Interviewer: The target is a bacterial CoA-binding protein: MKMNPEAYGKIAVIGVSGDASKYGHRIFRELLNAGYPVNGVNPKGGFVLGRHIYKNLEDLEPRPDLVITVIPPEATEKIVEQCNKLGIKTIWMQPGSESPKAEKKALEYGIRAVTACFMVKEGLW

The starting nanobody, numbered sequentially along its chain: EVQLVESGGGLVQAGDSLRLSCTASGRSISDVLVAWFRQAPGKEREFVSVINHSANDMDYADSVRGRFSISADSAKNTVYLQMNSLKPEDTAVYYCAVAENIDYVLVGRLSDFDHWGQGTQVTVSS

A model of the two together, with the target as the first chain:
Amino acid sequence: MKMNPEAYGKIAVIGVSGDASKYGHRIFRELLNAGYPVNGVNPKGGFVLGRHIYKNLEDLEPRPDLVITVIPPEATEKIVEQCNKLGIKTIWMQPGSESPKAEKKALEYGIRAVTACFMVKEGLW
Amino acid sequence: EVQLVESGGGLVQAGDSLRLSCTASGRSISDVLVAWFRQAPGKEREFVSVINHSANDMDYADSVRGRFSISADSAKNTVYLQMNSLKPEDTAVYYCAVAENIDYVLVGRLSDFDHWGQGTQVTVSS
């Protein structure tokens, strides 16, 4: 199946690090290289791979359609709360970022939560 | 060698607008990050705004967000800072700076910026 980078709308990756060995950095790089409309989020801000890294999810304009988390599980619950406030309906929790509490909250809010590797699903890995 | 020349500074009244220019030579502004910093008397040099022109991606310090806008004209190899609704607190020397390695740049880390202009004075009187 041919890859369609636009299929998911605008993507936010939560946990984009400047450290090239980190999972969030690698995901961000691969999505950028594959032409996905992706933005990164990290409280440190700055620029990674020439792209502005937003300090907070709510700073993204326009609002992302899909949030991918690459953060500790306890932080993922807070991201689900933000998705609810912002009207974001899909959250993709990468391996290591899953949280049963976050999944329960997502269900309560009507947010679709996926616990899988996005990169494997898209055939990029 | 990358060289940066700022212009457009001056004395204005609070509420006025002013546009600064930073013209680069030696490197295309489309290949680098170009930022504006400012230094008020007795204060440290602080981040104002930054642009990656080729990605059309920008950031602003909170103190100027909504009042200042950064833009670029690649044909003139020039970056602009449009400063609206100026306040006396905006009084400073404004510097243009370039970061050539865009893999990881923190805007508060001045050492990430490789080349600096000489600065242009902006004075906002009440």
């Amino acid at each position: 199946m041919k890859m369609n980078p636009e299929a998911y709308g605008k993507i936010a990756v939560i946990g984009v690090s400047g450290d090239a060995s980190k999972y969030g950095h690698r995901i961000f790089r691969e999505l950028l290289n594959a032409g996905y409309p992706v933005n990164g989020v990290n409280p440190k801000g700055g620029f990674v791979l020439g792209r502005h890294i937003y300090k907070n999810l709510e700073d993204l304009e326009p609002r992302p359609d899909l949030v991918i988390t690459v953060i500790p599980p306890e932080a993922t619950e807070k991201i689900v709360e933000q998705c609810n406030k912002l009207g974001i309906k899909t959250i993709w929790m990468q391996p290591g970022s899953e949280s049963p509490k976050a999944e329960k909250k997502a269900l309560e809010y009507g947010i679709r939560a996926v616990t899988a590797c996005f990169m494997v699903k898209e055939g990029l890995w | 060698e990358v060289q940066l020349v700022e212009s457009g500074g001056g004395l204005v009244q609070a509420g006025d607008s002013l546009r600064l220019s930073c013209t680069a030579s030696g490197r295309s502004i489309s290949d680098v990050l170009v930022a504006w910093f400012r230094q008020a008397p007795g204060k440290e040099r602080e981040f104002v705004s930054v642009i990656n022109h080729s990605a059309n991606d920008m950031d602003y310090a909170d103190s100027v967000r909504g009042r200042f806008s950064i833009s670029a004209d690649s044909a003139k190899n020039t970056v602009y800072l449009q400063m609206n609704s100026l306040k006396p607190e905006d009084t400073a020397v404004y510097y243009c700076a370039v970061a050539e390695n865009i893999d990881y740049v923190l805007v508060g880390r001045l050492s990430d910026f490789d080349h600096w202009g000489q600065g242009t004075q902006v004075t906002v009187s009440s």

Designer: All structures and binding effects here are predicted by computation, not measured in a laboratory.

Interviewer: What verdict would you give Y104V in the binder's CDR3?

Designer: Unfavourable; predicted binding drops sharply. Tyr104 rests against the target's Gly18 and Val48, and with valine the complex has no reliable modelled arrangement. The shorter side chain probably cannot span that surface.

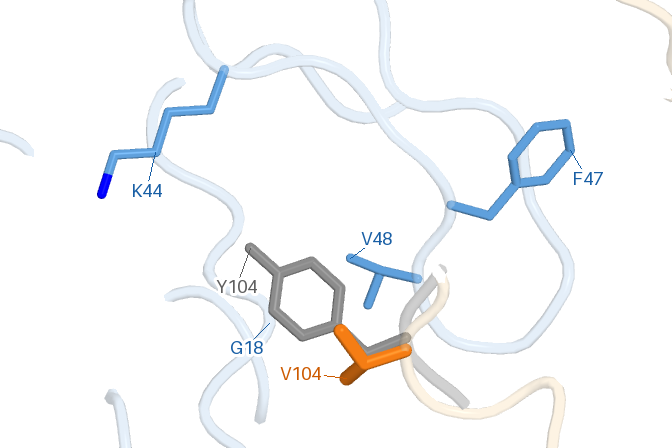
Y104V near the target's Gly18 and Val48, with the old side chain gray, the new one orange and target residues blue. Dashes in these pictures mark polar contacts in a single prediction; a bond that most other predictions lack is treated as absent in the text.

Interviewer: Is Y104A worth making?

Designer: Probably not; binding is predicted to fall steeply. Alanine removes the ring that meets the target's Gly18 and Val48, and the binder's placement again becomes uncertain. Tyr104 stays.

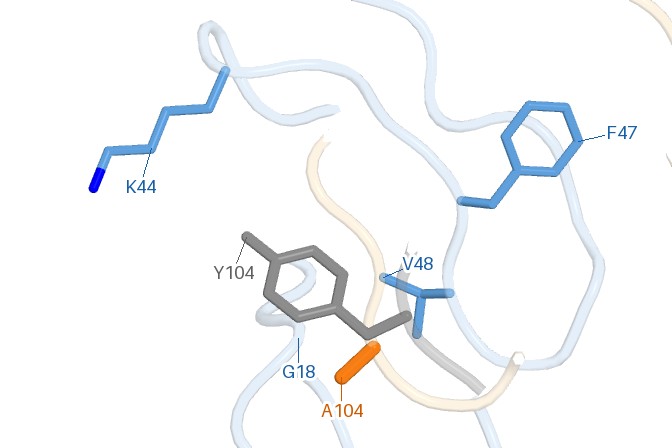
Y104A beside the target's Gly18 and Val48.

Interviewer: Is D57S, in CDR2, an upgrade?

Designer: Yes, a predicted upgrade. Asp57 forms a salt bridge with the target's Arg51, touches its His52 and hydrogen-bonds to that histidine's backbone. Serine keeps the backbone bond, so a small polar group may be enough, without the cost of stripping water from a charge. This becomes the working design.

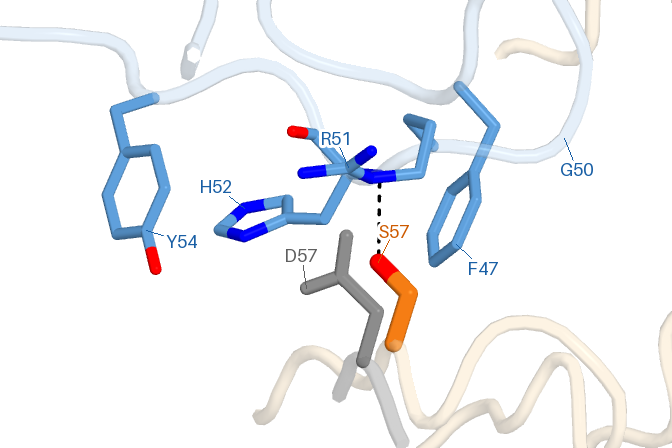
D57S with the target's Arg51 and His52.

Interviewer: How would you judge L33Y, in CDR1, together with Y104F?

Designer: Unfavourable; predicted binding is far weaker. The binder's Leu33 normally meets the target's Phe47, and Tyr104 its Gly18 and Val48, but this variant has no dependable fit. Either added bulk at 33 or the missing hydroxyl at 104 could be responsible.

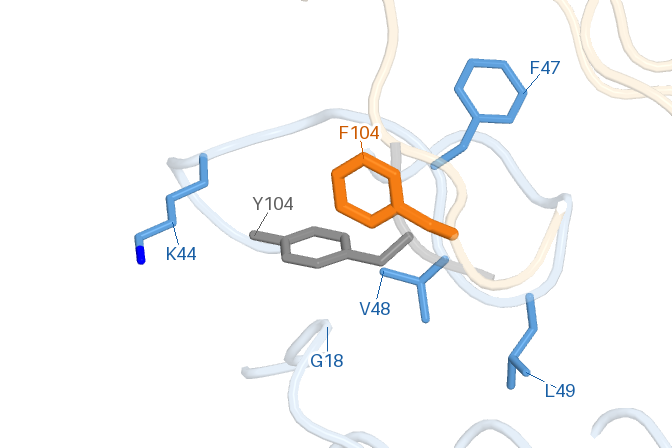
Y104F near the target's Gly18 and Val48, with the variant laid onto the earlier design's pose.

Interviewer: Would R109T in CDR3 be worthwhile?

Designer: Probably not; a large loss of binding is predicted. Neither arginine nor threonine touches the target consistently, and the binder's Val107 even gains contact with the target's Phe47. The contacts don't explain this result.

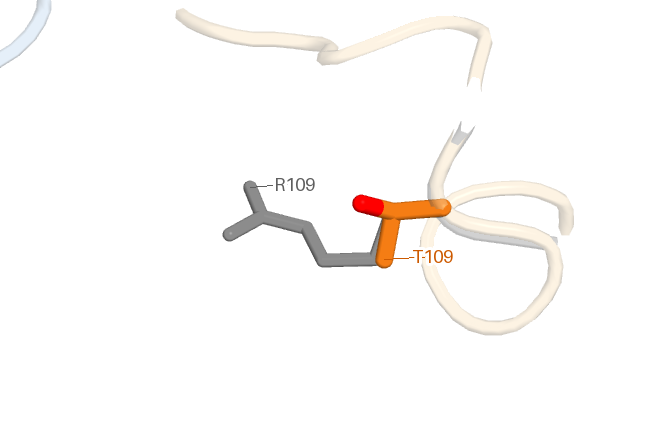
R109T, with no target residue close enough to draw.

Interviewer: Does S57G improve things?

Designer: No, it is a predicted downgrade. Ser57's hydrogen bond to the target's His52 backbone disappears, and glycine only grazes the target's Phe47. The binder's Asp59 also loses its contact with that ring. Serine's hydroxyl seems to be useful, and glycine may loosen the loop too.

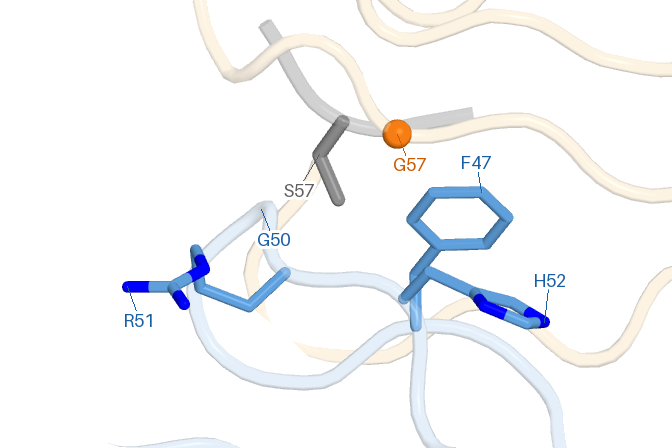
S57G near the target's Phe47 and His52.

Interviewer: What is your verdict on L33E?

Designer: Unfavourable; predicted binding falls a long way. Leucine offers the target's Phe47 a hydrophobic partner, whereas with glutamate no convincing complex emerges. A carboxylate is probably poorly accommodated against that nonpolar ring.

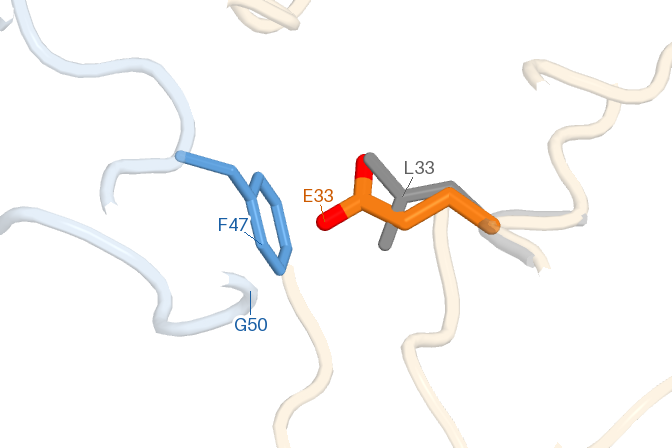
L33E near the target's Phe47 and Gly50, with the variant laid onto the earlier design's pose.

Interviewer: Is it worth combining N52T and A55Q in CDR2?

Designer: Probably, yes. A gain in binding is predicted. Thr52 keeps asparagine's hydrogen bond to the target's Gly50 backbone and also nestles against that residue. Gln55 lies along the target's Gly50 and Arg51, which alanine hardly reaches. Elsewhere, the binder's Ile102 gains contact with the target's Leu49, and Val107 with its Phe47. The fit looks snugger, though neither replacement can be credited alone. Both join the working design.

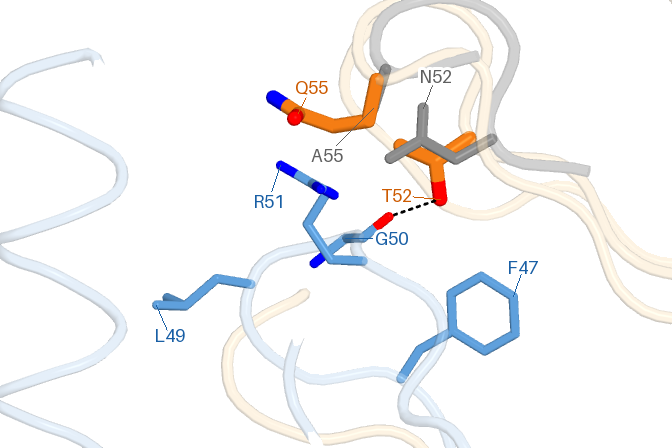
N52T and A55Q beside the target's Gly50 and Arg51.

Interviewer: Is S57L with I102M, in CDR3, a step up?

Designer: No, a big step down in predicted binding. In the working design, Ser57 touches the target's Arg51 and bonds to its His52 backbone, while Ile102 lies against its Leu49 and Gly50, pairing backbone to backbone. The variant cannot be placed with confidence. It loses both a hydroxyl and a branched side chain, and either could matter.

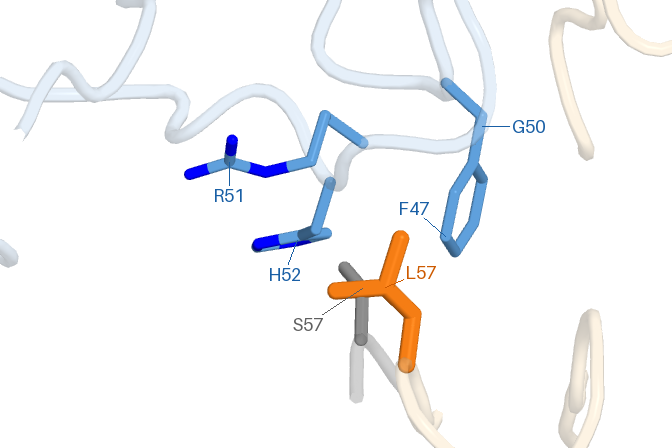
S57L near the target's Arg51 and His52.

Interviewer: How do you rate S57K?

Designer: Unfavourable; predicted binding goes down markedly. Serine's contacts with the target's Arg51 and His52 give way to an uncertain complex. Lysine is long and positively charged, so crowding or repulsion from Arg51 is a plausible cause.

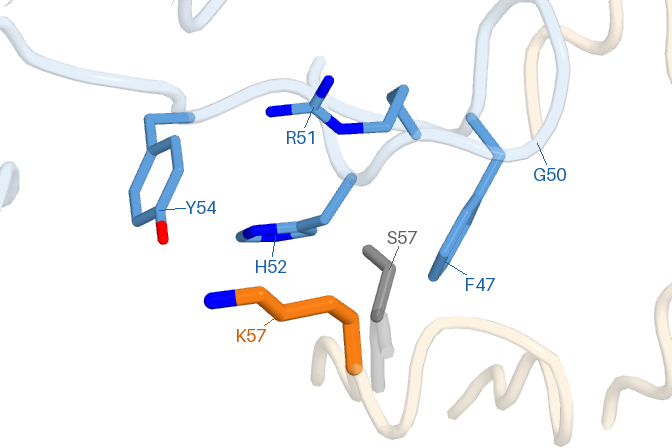
S57K beside the target's Arg51 and His52.

Interviewer: Would Y104K pay off?

Designer: Probably not; much weaker binding is expected. Lysine still reaches the target's Gly18 but loses Val48, and the binder's Ile102 no longer leans on the target's Leu49. A flexible, charged chain seems a poor substitute for tyrosine's broad ring.

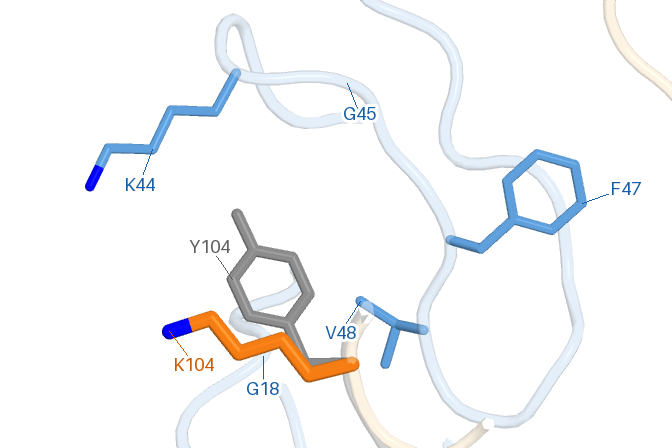
Y104K near the target's Gly18 and Val48.

Interviewer: Is D103I, in CDR3, an upgrade?

Designer: Yes, predicted binding improves. Aspartate and isoleucine make the same backbone hydrogen bond with the target's Leu49, so the contacts alone don't account for it. Isoleucine may favour the extended backbone that such pairing needs, or remove an awkward charge beside a leucine. The working design takes Ile103.

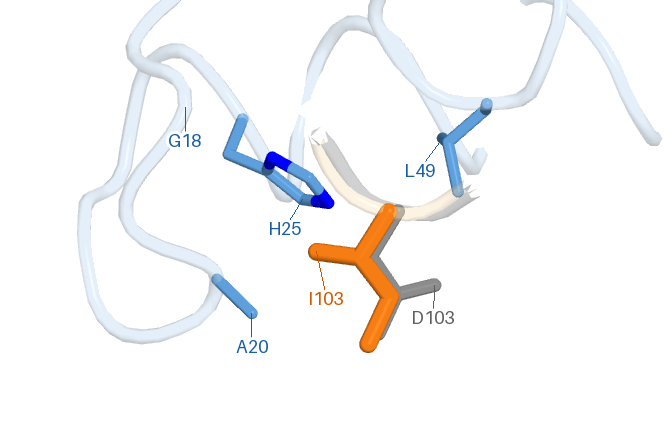
D103I with the target's Ala20, His25 and Leu49.

Interviewer: What verdict goes to S57R with I102V?

Designer: Unfavourable; predicted binding is much poorer, and the model settles on no trustworthy arrangement. Arginine replaces the hydrogen-bonding serine with a bulky positive group near the target's Arg51. Valine trims the side chain lying against the target's Leu49 and Gly50. The lysine result makes arginine a suspect, but this pair cannot separate the two effects.

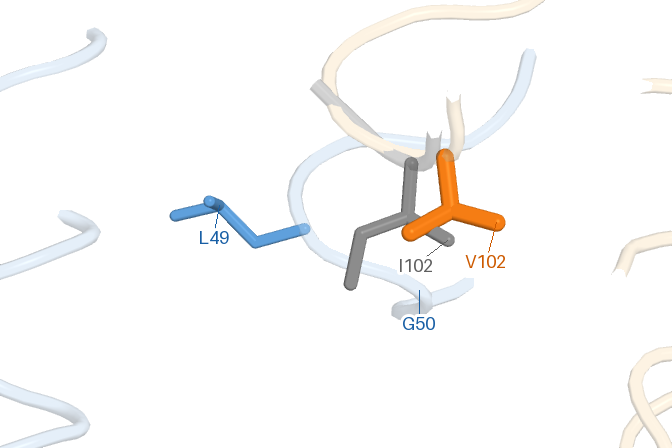
I102V beside the target's Leu49 and Gly50.

Interviewer: Is I102W on its own worth having?

Designer: Probably not; binding is predicted to drop heavily. Tryptophan meets the target's His52 and Tyr54, giving up isoleucine's contacts with Leu49 and Gly50, including the backbone bond to Leu49. The binder's Ser57 also loses touch with the target's Arg51. The large ring apparently forces a different fit.

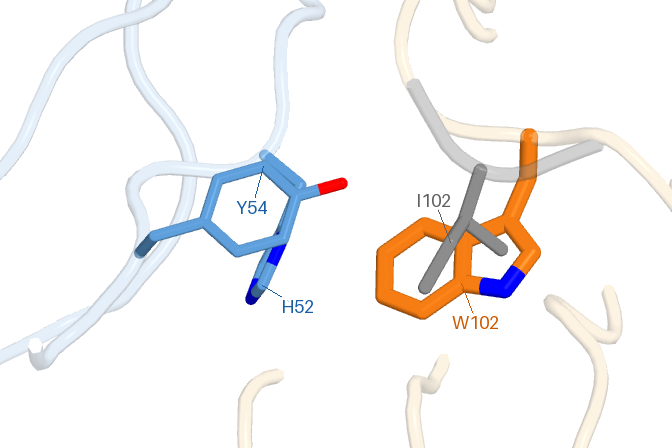
I102W near the target's His52 and Tyr54, with the old binder laid onto the new pose.

Interviewer: Is restoring both aspartates, S57D and I103D, an improvement?

Designer: No, a predicted downgrade. Asp57 regains the salt bridge with the target's Arg51 and touches its Phe47 and His52, while Asp103 keeps the backbone bond to its Leu49. The result agrees with the earlier separate replacements at these positions, and shows that extra contacts need not mean stronger predicted binding.

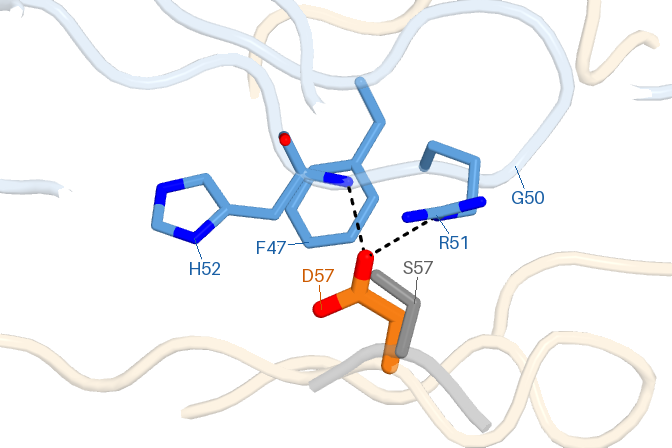
S57D with the target's Phe47, Arg51 and His52.

Interviewer: How would you judge S28T in CDR1?

Designer: Neutral; predicted binding is essentially flat. Neither serine nor threonine has any lasting contact with the target, so the extra methyl group probably has little to influence. The working design keeps Ser28.

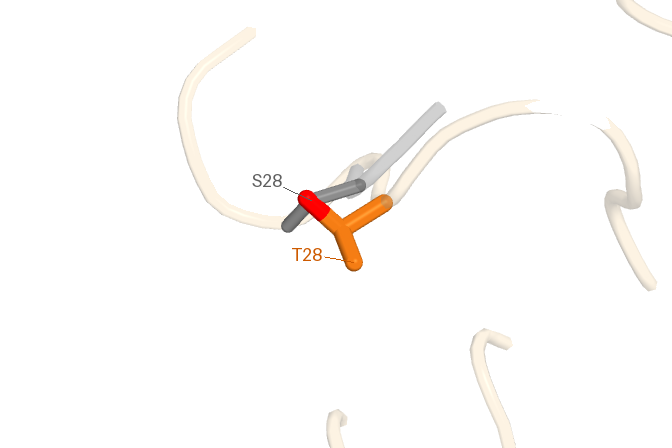
S28T, with no target residue near enough to show.

Interviewer: Are I103N and Y104Q worth making together?

Designer: Probably not; a steep fall in binding is predicted. Asn103 preserves the backbone bond with the target's Leu49, but Gln104 keeps only Gly18 and loses Val48. That resembles the lysine variant at 104, although giving up Ile103 may contribute as well.

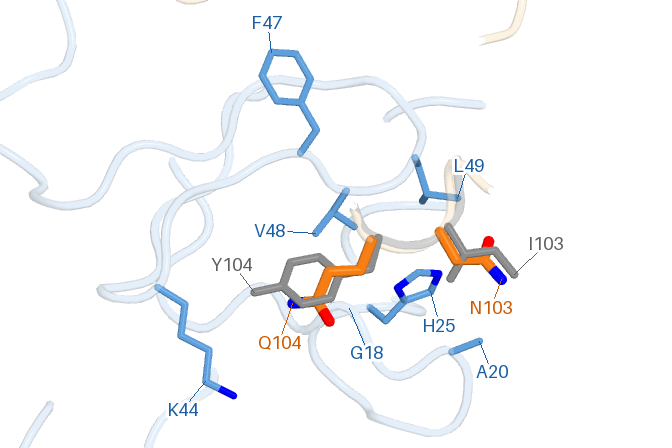
I103N and Y104Q near the target's Gly18, Val48 and Leu49.

Interviewer: Which design comes out best overall?

Designer: The one carrying N52T, A55Q, D57S and D103I. It is predicted to bind far better than the starting nanobody, with a confidently modelled interface.

Its sequence is: EVQLVESGGGLVQAGDSLRLSCTASGRSISDVLVAWFRQAPGKEREFVSVITHSQNSMDYADSVRGRFSISADSAKNTVYLQMNSLKPEDTAVYYCAVAENIIYVLVGRLSDFDHWGQGTQVTVSS

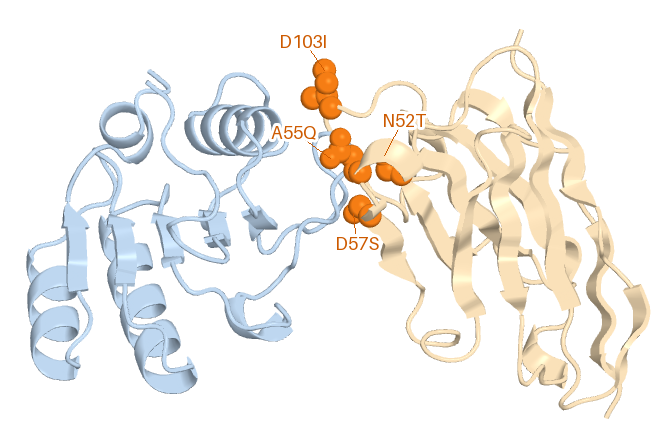
The whole final complex, with the target pale blue, the binder pale orange and side chains that differ from the start as orange spheres.

Interviewer: What does this target want from a binder?

Designer: The predictions favour a close fit along the target's loop from Phe47 to His52. In CDR3, the binder's Ile102 and Ile103 hydrogen-bond through their backbones to the target's Leu49, and Val105 does so to its Phe47. Isoleucine does better than tryptophan at 102 and better than aspartate at 103. Position 104 favours tyrosine, spanning the target's Gly18 and Val48. The target's Phe47 draws mostly hydrophobic partners: the binder's Leu33, Val50 and Val107.

In CDR2, the predictions favour neutral polar side chains. Thr52 and Gln55, assessed only as a pair, cover the target's Gly50 and Arg51. The small Ser57 bonds to the target's His52 backbone, and the binder's Asp59 also hydrogen-bonds to that histidine.

They argue against glutamate at 33, glycine or a charged side chain at 57, a bulky ring at 102, and small or flexible substitutes for Tyr104. They also favour keeping the binder's Arg109, even though it makes no persistent contact with the target.